Improving a nanobody against a phage portal protein

The target is a phage portal protein from Burkholderiaceae, or possibly one domain of it. Its binding site spans loops, strands and a helical stretch, mixing hydrophobic and charged side chains.

Target sequence: MSAHAYIQWADVPQQLIDTSRQHVDEITEAQIVAFDGCPISGQLFQGSAEYVPHPADIKSLQVEYSFPRAVELRHALVDWFWYHGIHFMVVM

Starting nanobody (VHH) sequence: EVQLVESGGGLVQAGGSLRLFCAASGFTFSRSDMAWLRQAPGKRREWVATIRSNGYTAYADSVKDRFTISRDNAKNTVSLQMNSLKPEDTAIYFCARGLVLGDLEDDEDYAYWGQGTQVTVSS

Here is the predicted structure of the unmutated complex.
């Protein structure tokens, strides 16, 4: 069973957003985001359908990561979140 | 339209070396995570090594320190240098393109394109 980690776009410091690289994956059509210093890319997606915040649309956006099984990569991802003060939730 | 064509397989004695090549086309290679997987007769396909678009590499424990994955974004190629080969390395080796939401350590995290290349290690 694969675990996923979720962060809120609104929790990402603006400097990291400003230097982020985004594209649409040619095979899956997922919107991909890569942040400076983050060891893996994640999928940017609109979170709960219950809320679509208009002036804070970015607050409803989330980034989903496949939580790595490789210990070194998983630790690097968690360290990156911690270093930048980004709250994350792991769902199994 | 997505094509991955593996080459460089062959017969080698234990302790020997081989280098595999994968030519990729039909997608933006420089943005893609790439990997080698292998399948021995009667076994499930297993992950061997990954090279992410940012250059980060990871290896299965069974091949760590013996195999080296590399990429050439100018030529759209992935390579696997295999040293100190063992009979248990005998398999068909597949080049694969990773899925974004995979942890890239299972075959379900990859798309497979092409027929693979046979590596046979004799004792």
């Amino acid at each position: 069973m694969s675990a996923h980690a979720y962060i809120q776009w609104a929790d990402v410091p603006q400097q990291l957003i400003d230097t982020s690289r985004q594209h649409v994956d040619e095979i899956t059509e997922a919107q991909i985001v890569a942040f400076d210093g983050c060891p893996i890319s994640g999928q940017l997606f609109q979170g709960s359908a219950e809320y679509v915040p208009h002036p804070a649309d970015i607050k409803s956006l989330q980034v989903e990561y496949s939580f790595p099984r490789a210990v070194e990569l998983r630790h690097a991802l968690v360290d990156w979140f911690w270093y930048h003060g980004i709250h994350f939730m792991v769902v199994m | 339209e997505v094509q991955l064509v593996e080459s460089g397989g062959g017969l080698v004695q234990a302790g020997g070396s081989l280098r595999l090549f994968c030519a990729a086309s039909g997608f933006t290679f420089s943005r893609s995570d790439m990997a080698w997987l292998r399948q021995a007769p009667g076994k499930r396909r297993e992950w061997v090594a990954t090279i992410r678009s940012n250059g980060y590499t990871a290896y299965a424990d069974s091949v760590k320190d013996r195999f080296t994955i590399s990429r050439d974004n100018a030529k759209n190629t992935v390579s696997l240098q295999m040293n100190s080969l063992k009979p248990e390395d005998t398999a068909i080796y597949f080049c694969a393109r990773g899925l974004v939401l995979g942890d890239l350590e299972d075959d379900e995290d990859y798309a497979y394109w092409g027929q693979g290349t046979q590596v046979t290690v004799s004792s």

Residues are numbered sequentially along each chain, without an antibody numbering scheme. All structures and effects on binding here are computed predictions rather than measurements.

All three binding loops of the starting binder meet the target. CDR1 lies by target H23 and E26, CDR2 rests on target I40 and L73, and CDR3 reaches from target D25 and I27 to S66, R69 and A70. Each candidate is made from the best design so far, and its substitution is carried forward only where stated.

1. Problem: How does R to N at position 31, in CDR1, compare with the starting design in affinity? Solution: It is predicted to match it closely. Both arginine and the shorter, neutral asparagine rest against target H23, so that contact does not seem to need a positive charge. The binder keeps R31.

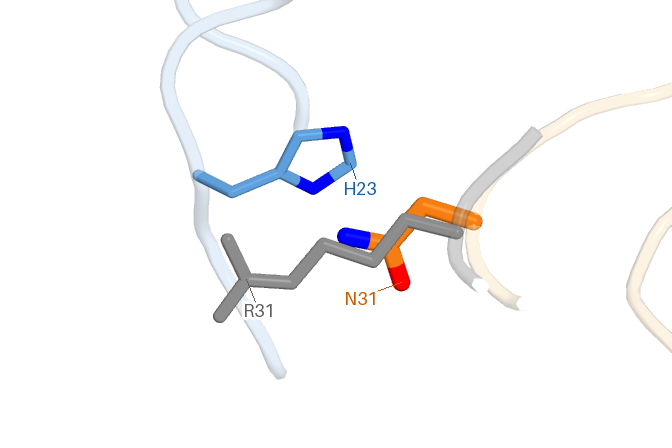
R to N at position 31 beside target H23, with the old side chain gray, the new one orange and target residues blue. In every panel, a dashed line is a polar contact in that particular model; a bond that most other predictions lack is treated as absent in the text.

2. Problem: Does R to Y at position 52, in CDR2, favor or disfavor binding? Solution: It does neither, by prediction. Tyrosine lies against target I40 and L73, as arginine does. An aromatic ring and the hydrocarbon stem of arginine can both cover such hydrophobic residues. The binder keeps R52.

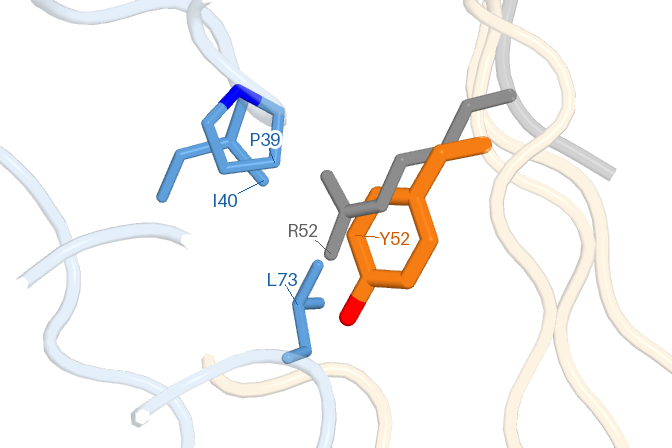
R to Y at position 52, with target P39, I40 and L73.

3. Problem: How does F to Y at position 27, in CDR1, change affinity? Solution: It is expected to lower it. Binder F27 only grazes target E26, and with the added hydroxyl the candidate cannot be placed reliably on the target. So slight a contact does not explain the loss.

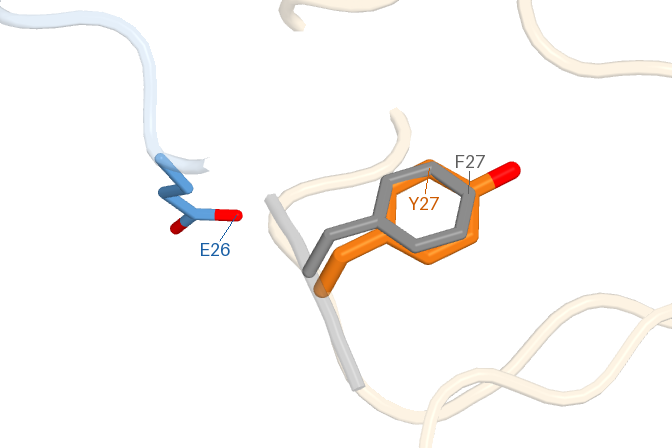
F to Y at position 27, near target E26.

4. Problem: Would F to Q at position 27 make the design bind less well? Solution: Yes, it is predicted to bind less well. Replacing the ring near target E26 with a polar amide also leaves the binding arrangement uncertain. Both replacements are more polar than phenylalanine, which may support the shape of CDR1 through hydrophobic packing.

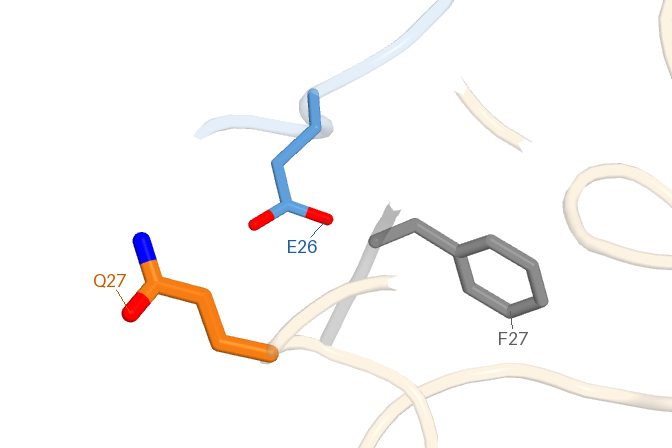
F to Q at position 27 near target E26, with the candidate laid onto the earlier design's pose.

5. Problem: How does D to R at position 103, in CDR3, compare with the best design so far? Solution: Its predicted affinity falls short. Binder D103 makes a backbone hydrogen bond to target S66 and lies against target R69, forming a salt bridge. The candidate has no dependable placement, plausibly because a longer, positive side chain fits poorly beside that arginine.

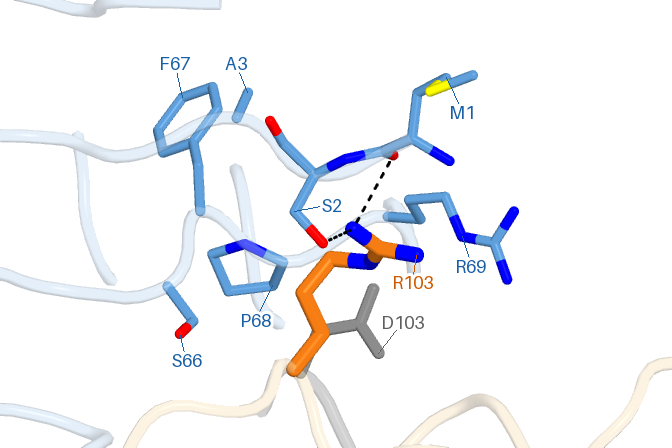
D to R at position 103, with target residues including S66, F67, P68 and R69.

6. Problem: Is binding favored or disfavored by E to L at position 105, in CDR3? Solution: Neither, as modelled. Binder E105 touches target A70 and hydrogen bonds to its backbone, whereas leucine leans on target R69. Binder D103 gains contact with target P68 and a hydrogen bond to the target R69 backbone, which may offset the lost bond. E105 stays.

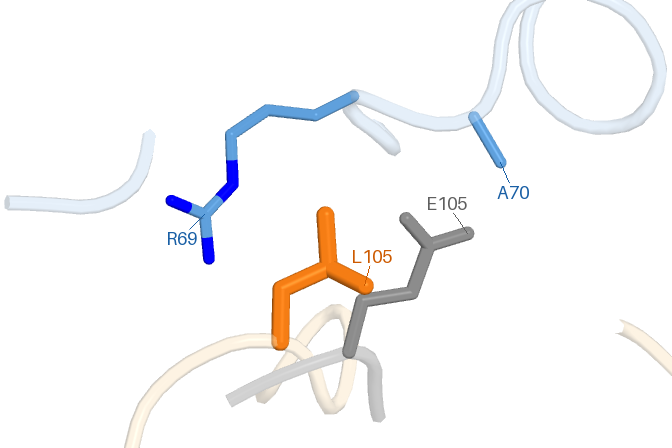
E to L at position 105, with target R69 and A70.

7. Problem: What does G to A at position 102, in CDR3, do to affinity? Solution: It lowers the predicted affinity. Binder G102 only brushes target S66, yet adding a methyl group leaves no trustworthy bound arrangement. The loop may need glycine's small size or its unusual freedom of backbone angles.

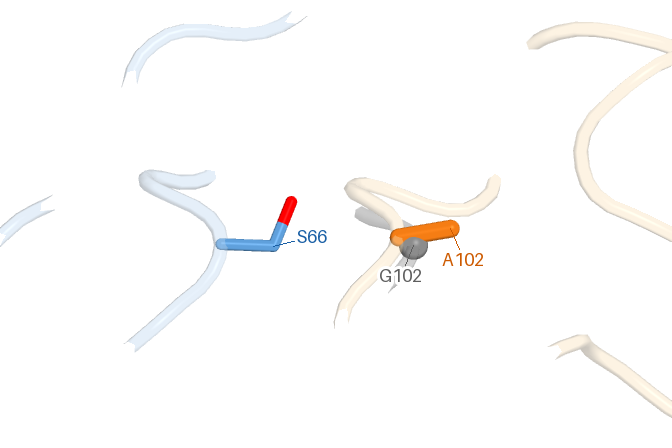
G to A at position 102, near target S66.

8. Problem: Would D to E at position 103 weaken binding? Solution: Yes, weaker binding is predicted. Glutamate keeps the negative charge, but the candidate cannot be positioned with confidence. Together with the arginine result, this suggests that aspartate's fit against target S66 and R69 depends on its short length, with charge alone being insufficient.

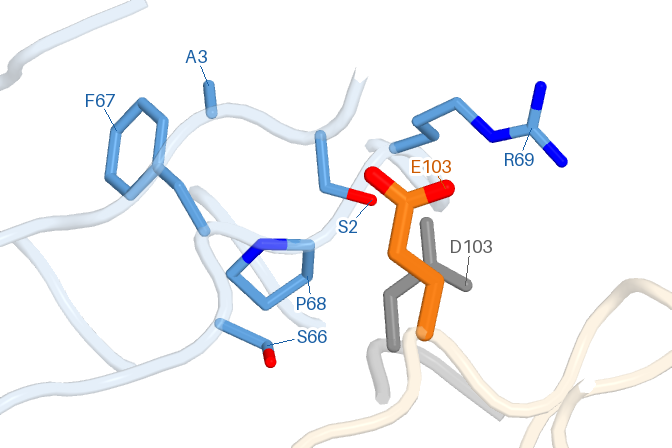
D to E at position 103, with target residues including S66, F67, P68 and R69.

9. Problem: How does N to S at position 54, in CDR2, compare with the best design so far? Solution: It outperforms it in predicted affinity. Asparagine scarcely reaches target C38 and P39, while serine sits against P39 and hydrogen bonds to its backbone. The smaller polar residue probably lets the loop settle closer. Elsewhere, binder Y56 meets target A76, binder A111 meets target I27, and framework K64 forms a salt bridge with target E72. S54 is carried forward.

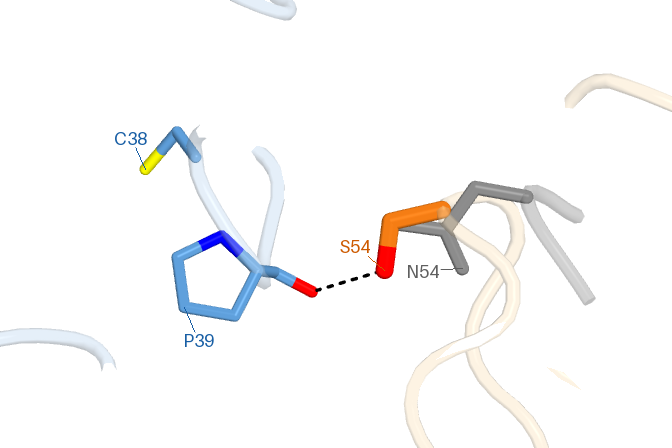
N to S at position 54, with target C38 and P39.

10. Problem: Does G to I at position 102 favor or disfavor binding? Solution: It is computed to disfavor it. Like glycine, isoleucine hardly touches target S66. Binder L101 gains contact with target I32 but loses its backbone hydrogen bond to target S66, and binder A111 leaves target I27. The branched side chain seems to disturb CDR3 while adding little itself.

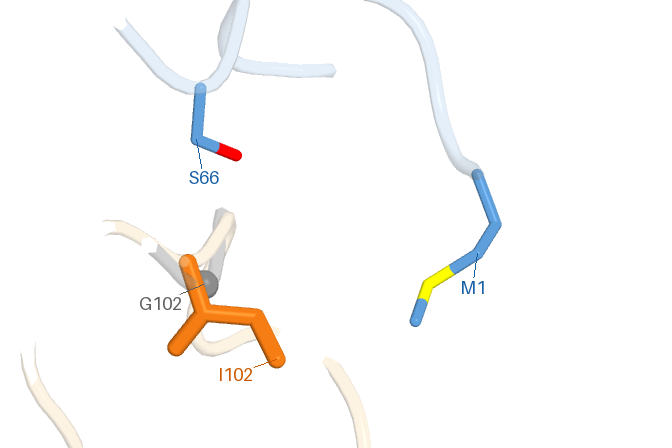
G to I at position 102, with target M1 and S66.

11. Problem: How does R to D at position 31 change affinity? Solution: It is expected to lower it. Aspartate keeps the contact with target H23, but binder K64 loses its salt bridge to target E72, and binder E105 loses its contact with target R69 and its hydrogen bond to target A70. A short, acidic residue here may shift how the whole binder sits.

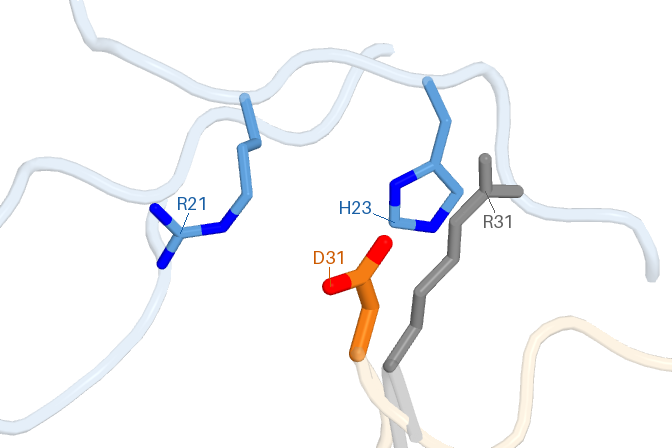
R to D at position 31, with target R21 and H23.

12. Problem: With S54 now in the binder, would R to Y at position 52 weaken binding? Solution: No, it is predicted to bind far better. Tyrosine again takes over arginine's contacts with target I40 and L73. Binder L99 gains target T28, and binder L101 gains target I32 and S41 while losing its backbone hydrogen bond to target S66. Binder V100 and E105 stop packing against target I32 and A70, respectively. This substitution makes no clear difference in candidate 2, so S54 may seat the loop where the ring suits the hydrophobic patch better. Y52 is carried forward.

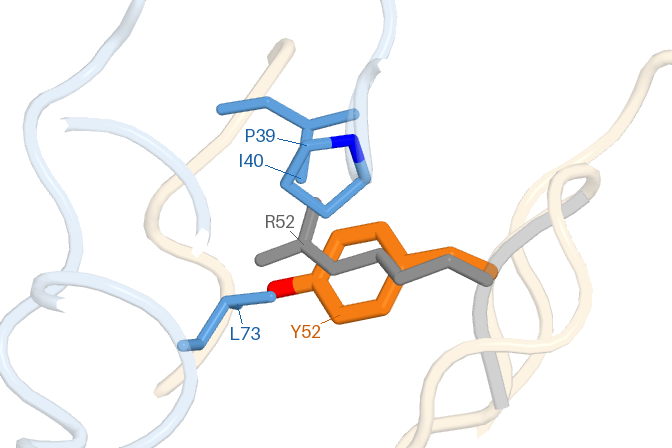
R to Y at position 52, beside target P39, I40 and L73.

13. Problem: How does L to H at position 99, in CDR3, compare with the best design so far? Solution: Its predicted affinity falls far short. Both residues touch target T28, but binder L101 loses target I32, S41 and G42, while binder V100 returns to I32. The flat, more polar histidine may rearrange the loop at the expense of L101's packing.

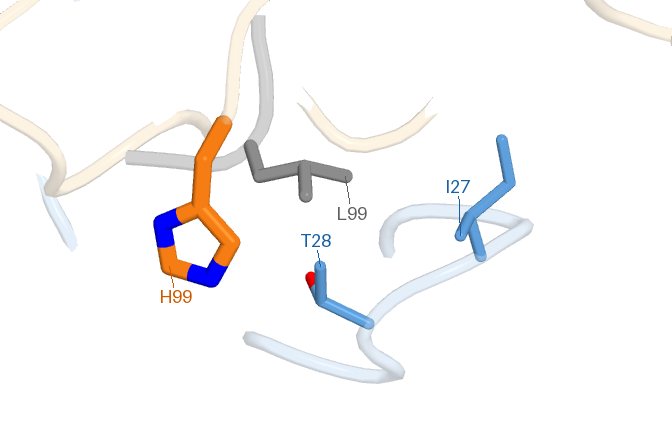
L to H at position 99, with target I27 and T28.

14. Problem: Is binding favored or disfavored by S to K at position 53, in CDR2? Solution: It is strongly disfavored in the prediction. Serine just skims target S41, whereas lysine hydrogen bonds to it. Binder L101 regains its backbone bond to target S66, and binder D103 loses its bond to the target R69 backbone. These exchanges do not explain so large a drop, though a long, charged side chain may be costly to accommodate.

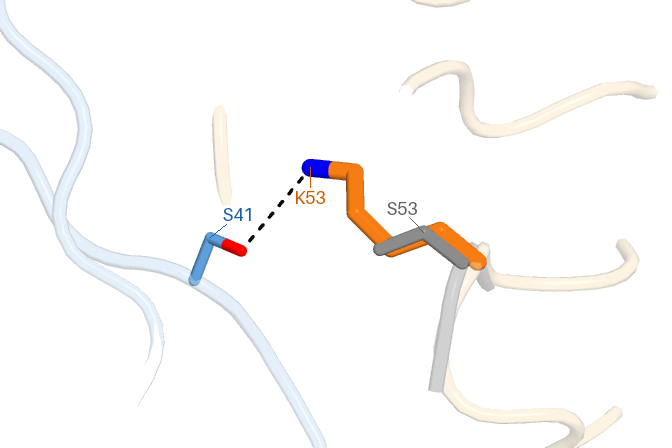
S to K at position 53, beside target S41.

15. Problem: What does G to P at position 102 do to affinity? Solution: It lowers the modelled affinity. Glycine now lightly touches target I40, S41, S66 and L73, while proline makes a backbone hydrogen bond to S66. Binder V100 gains target D25 and I32, but binder L99 leaves target T28, and binder L101 trades target I32 and S41 for E64. As with alanine and isoleucine, added bulk or lost flexibility is a likely cause.

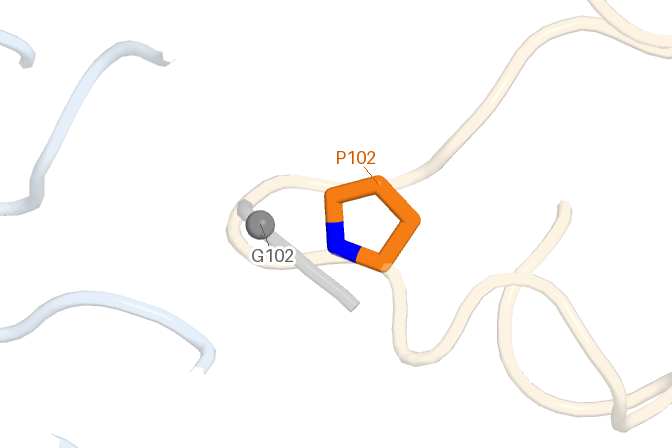
G to P at position 102, with the old binder laid onto the new pose.

16. Problem: Would R to I at position 31 make the design bind less well? Solution: Yes, far less well, by prediction. Isoleucine still meets target H23, but the salt bridge from binder K64 to target E72 breaks, and binder L99 leaves target T28. Binder L101 shifts to target E64 and Y65, yielding target I32 to binder V100. The cost appears to lie across the wider interface.

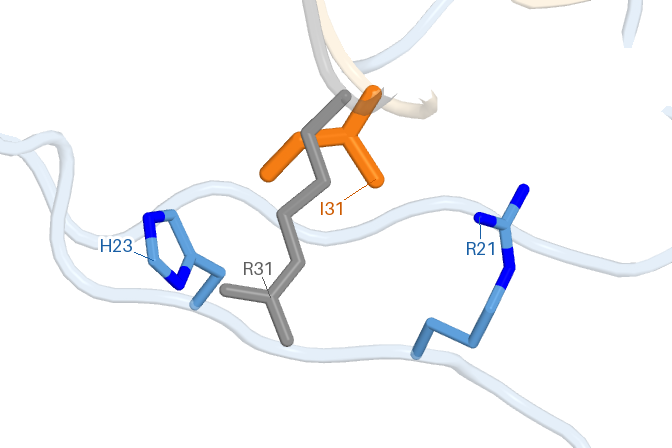
R to I at position 31, with target R21 and H23.

17. Problem: With S54 and Y52 in the binder, how does R to N at position 31 compare with the best design so far? Solution: It falls short in predicted affinity. Contact with target H23 persists, but binder L99 loses target T28. The starting design lacks that contact, which may be why it tolerates the same substitution.

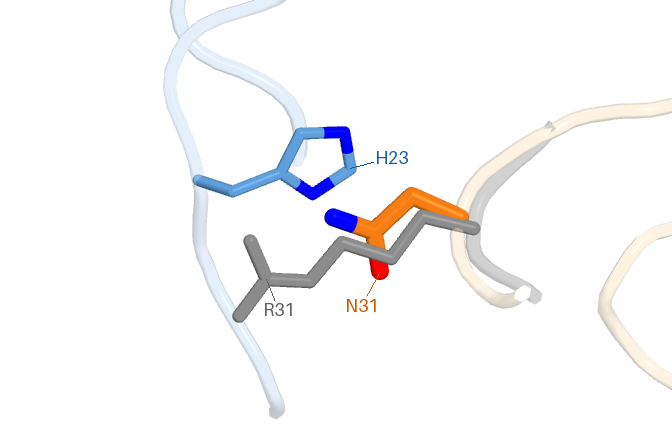
R to N at position 31, beside target H23.

18. Problem: Does Y to F at position 56, in CDR2, favor or disfavor binding? Solution: It is predicted to favor it. The ring keeps its contacts with target P39, L73 and A76 and adds target E72. Removing the hydroxyl probably lets it fit this largely nonpolar surface more snugly, without a polar group to satisfy. F56 is carried forward.

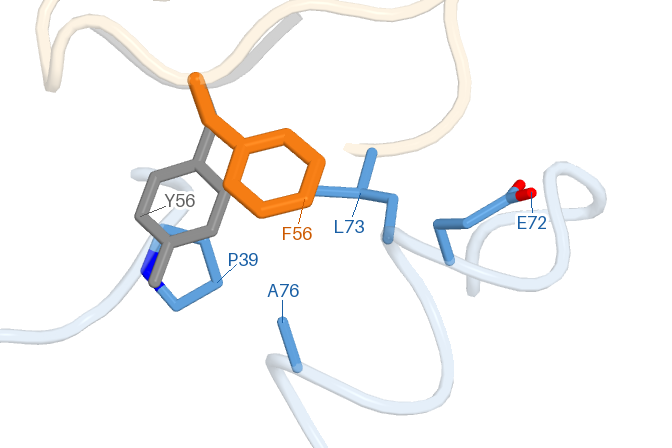
Y to F at position 56, with target P39, E72, L73 and A76.

19. Problem: With F56 also in the binder, how does R to N at position 31 change affinity? Solution: It is expected to lower it. Asparagine still touches target H23, but binder F56 loses target E72. Binder L101 moves from target I32 and S41 toward E64 and S66, and binder V100 takes up I32. Again, arginine seems to help maintain packing elsewhere.

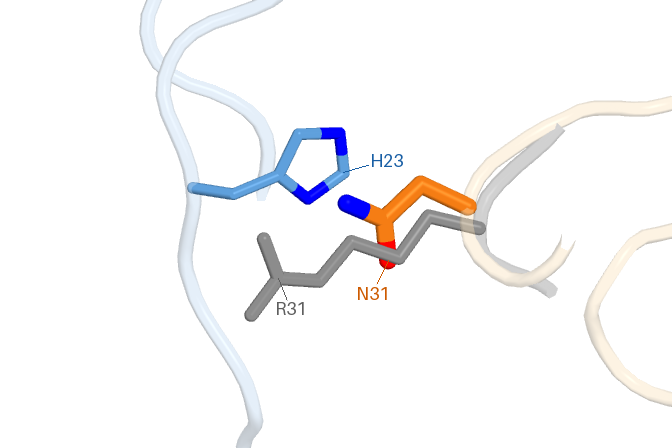
R to N at position 31, with target H23.

The best design overall is candidate 18, combining N to S at position 54, R to Y at position 52 and Y to F at position 56. It is predicted to bind far better than the start, with a confidently modelled interface.

Final sequence: EVQLVESGGGLVQAGGSLRLFCAASGFTFSRSDMAWLRQAPGKRREWVATIYSSGFTAYADSVKDRFTISRDNAKNTVSLQMNSLKPEDTAIYFCARGLVLGDLEDDEDYAYWGQGTQVTVSS

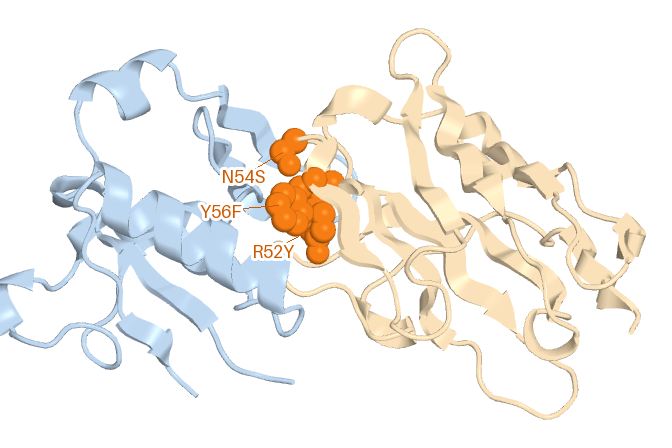
The final complex, with the target pale blue, the binder pale orange and the side chains that differ from the start as orange spheres.

Against this target, the predictions favor aromatic rings in CDR2, with binder Y52 on target I40 and L73, and binder F56 on target P39, E72, L73 and A76. Between them, small, polar S54 bonds to the target P39 backbone, and the benefit of Y52 appears only with it present. In CDR3, they favor leucine at 99, glycine at 102 and aspartate at 103, facing target S66 and R69. In CDR1, they favor phenylalanine at 27 and arginine at 31.

Other contacts in the final interface go untested by substitution. Binder L101 nestles among target I32, S41, G42 and Q43, binder T28 hydrogen bonds to target E26, and binder W113 covers target I27. Binder K64, R97 and D106 form salt bridges with target E72, D25 and R69, respectively.

The predictions argue against giving the binder more polar residues at 27 or 99, shorter ones at 31, lysine at 53, added bulk at 102, or a longer side chain at 103, even one of the same charge.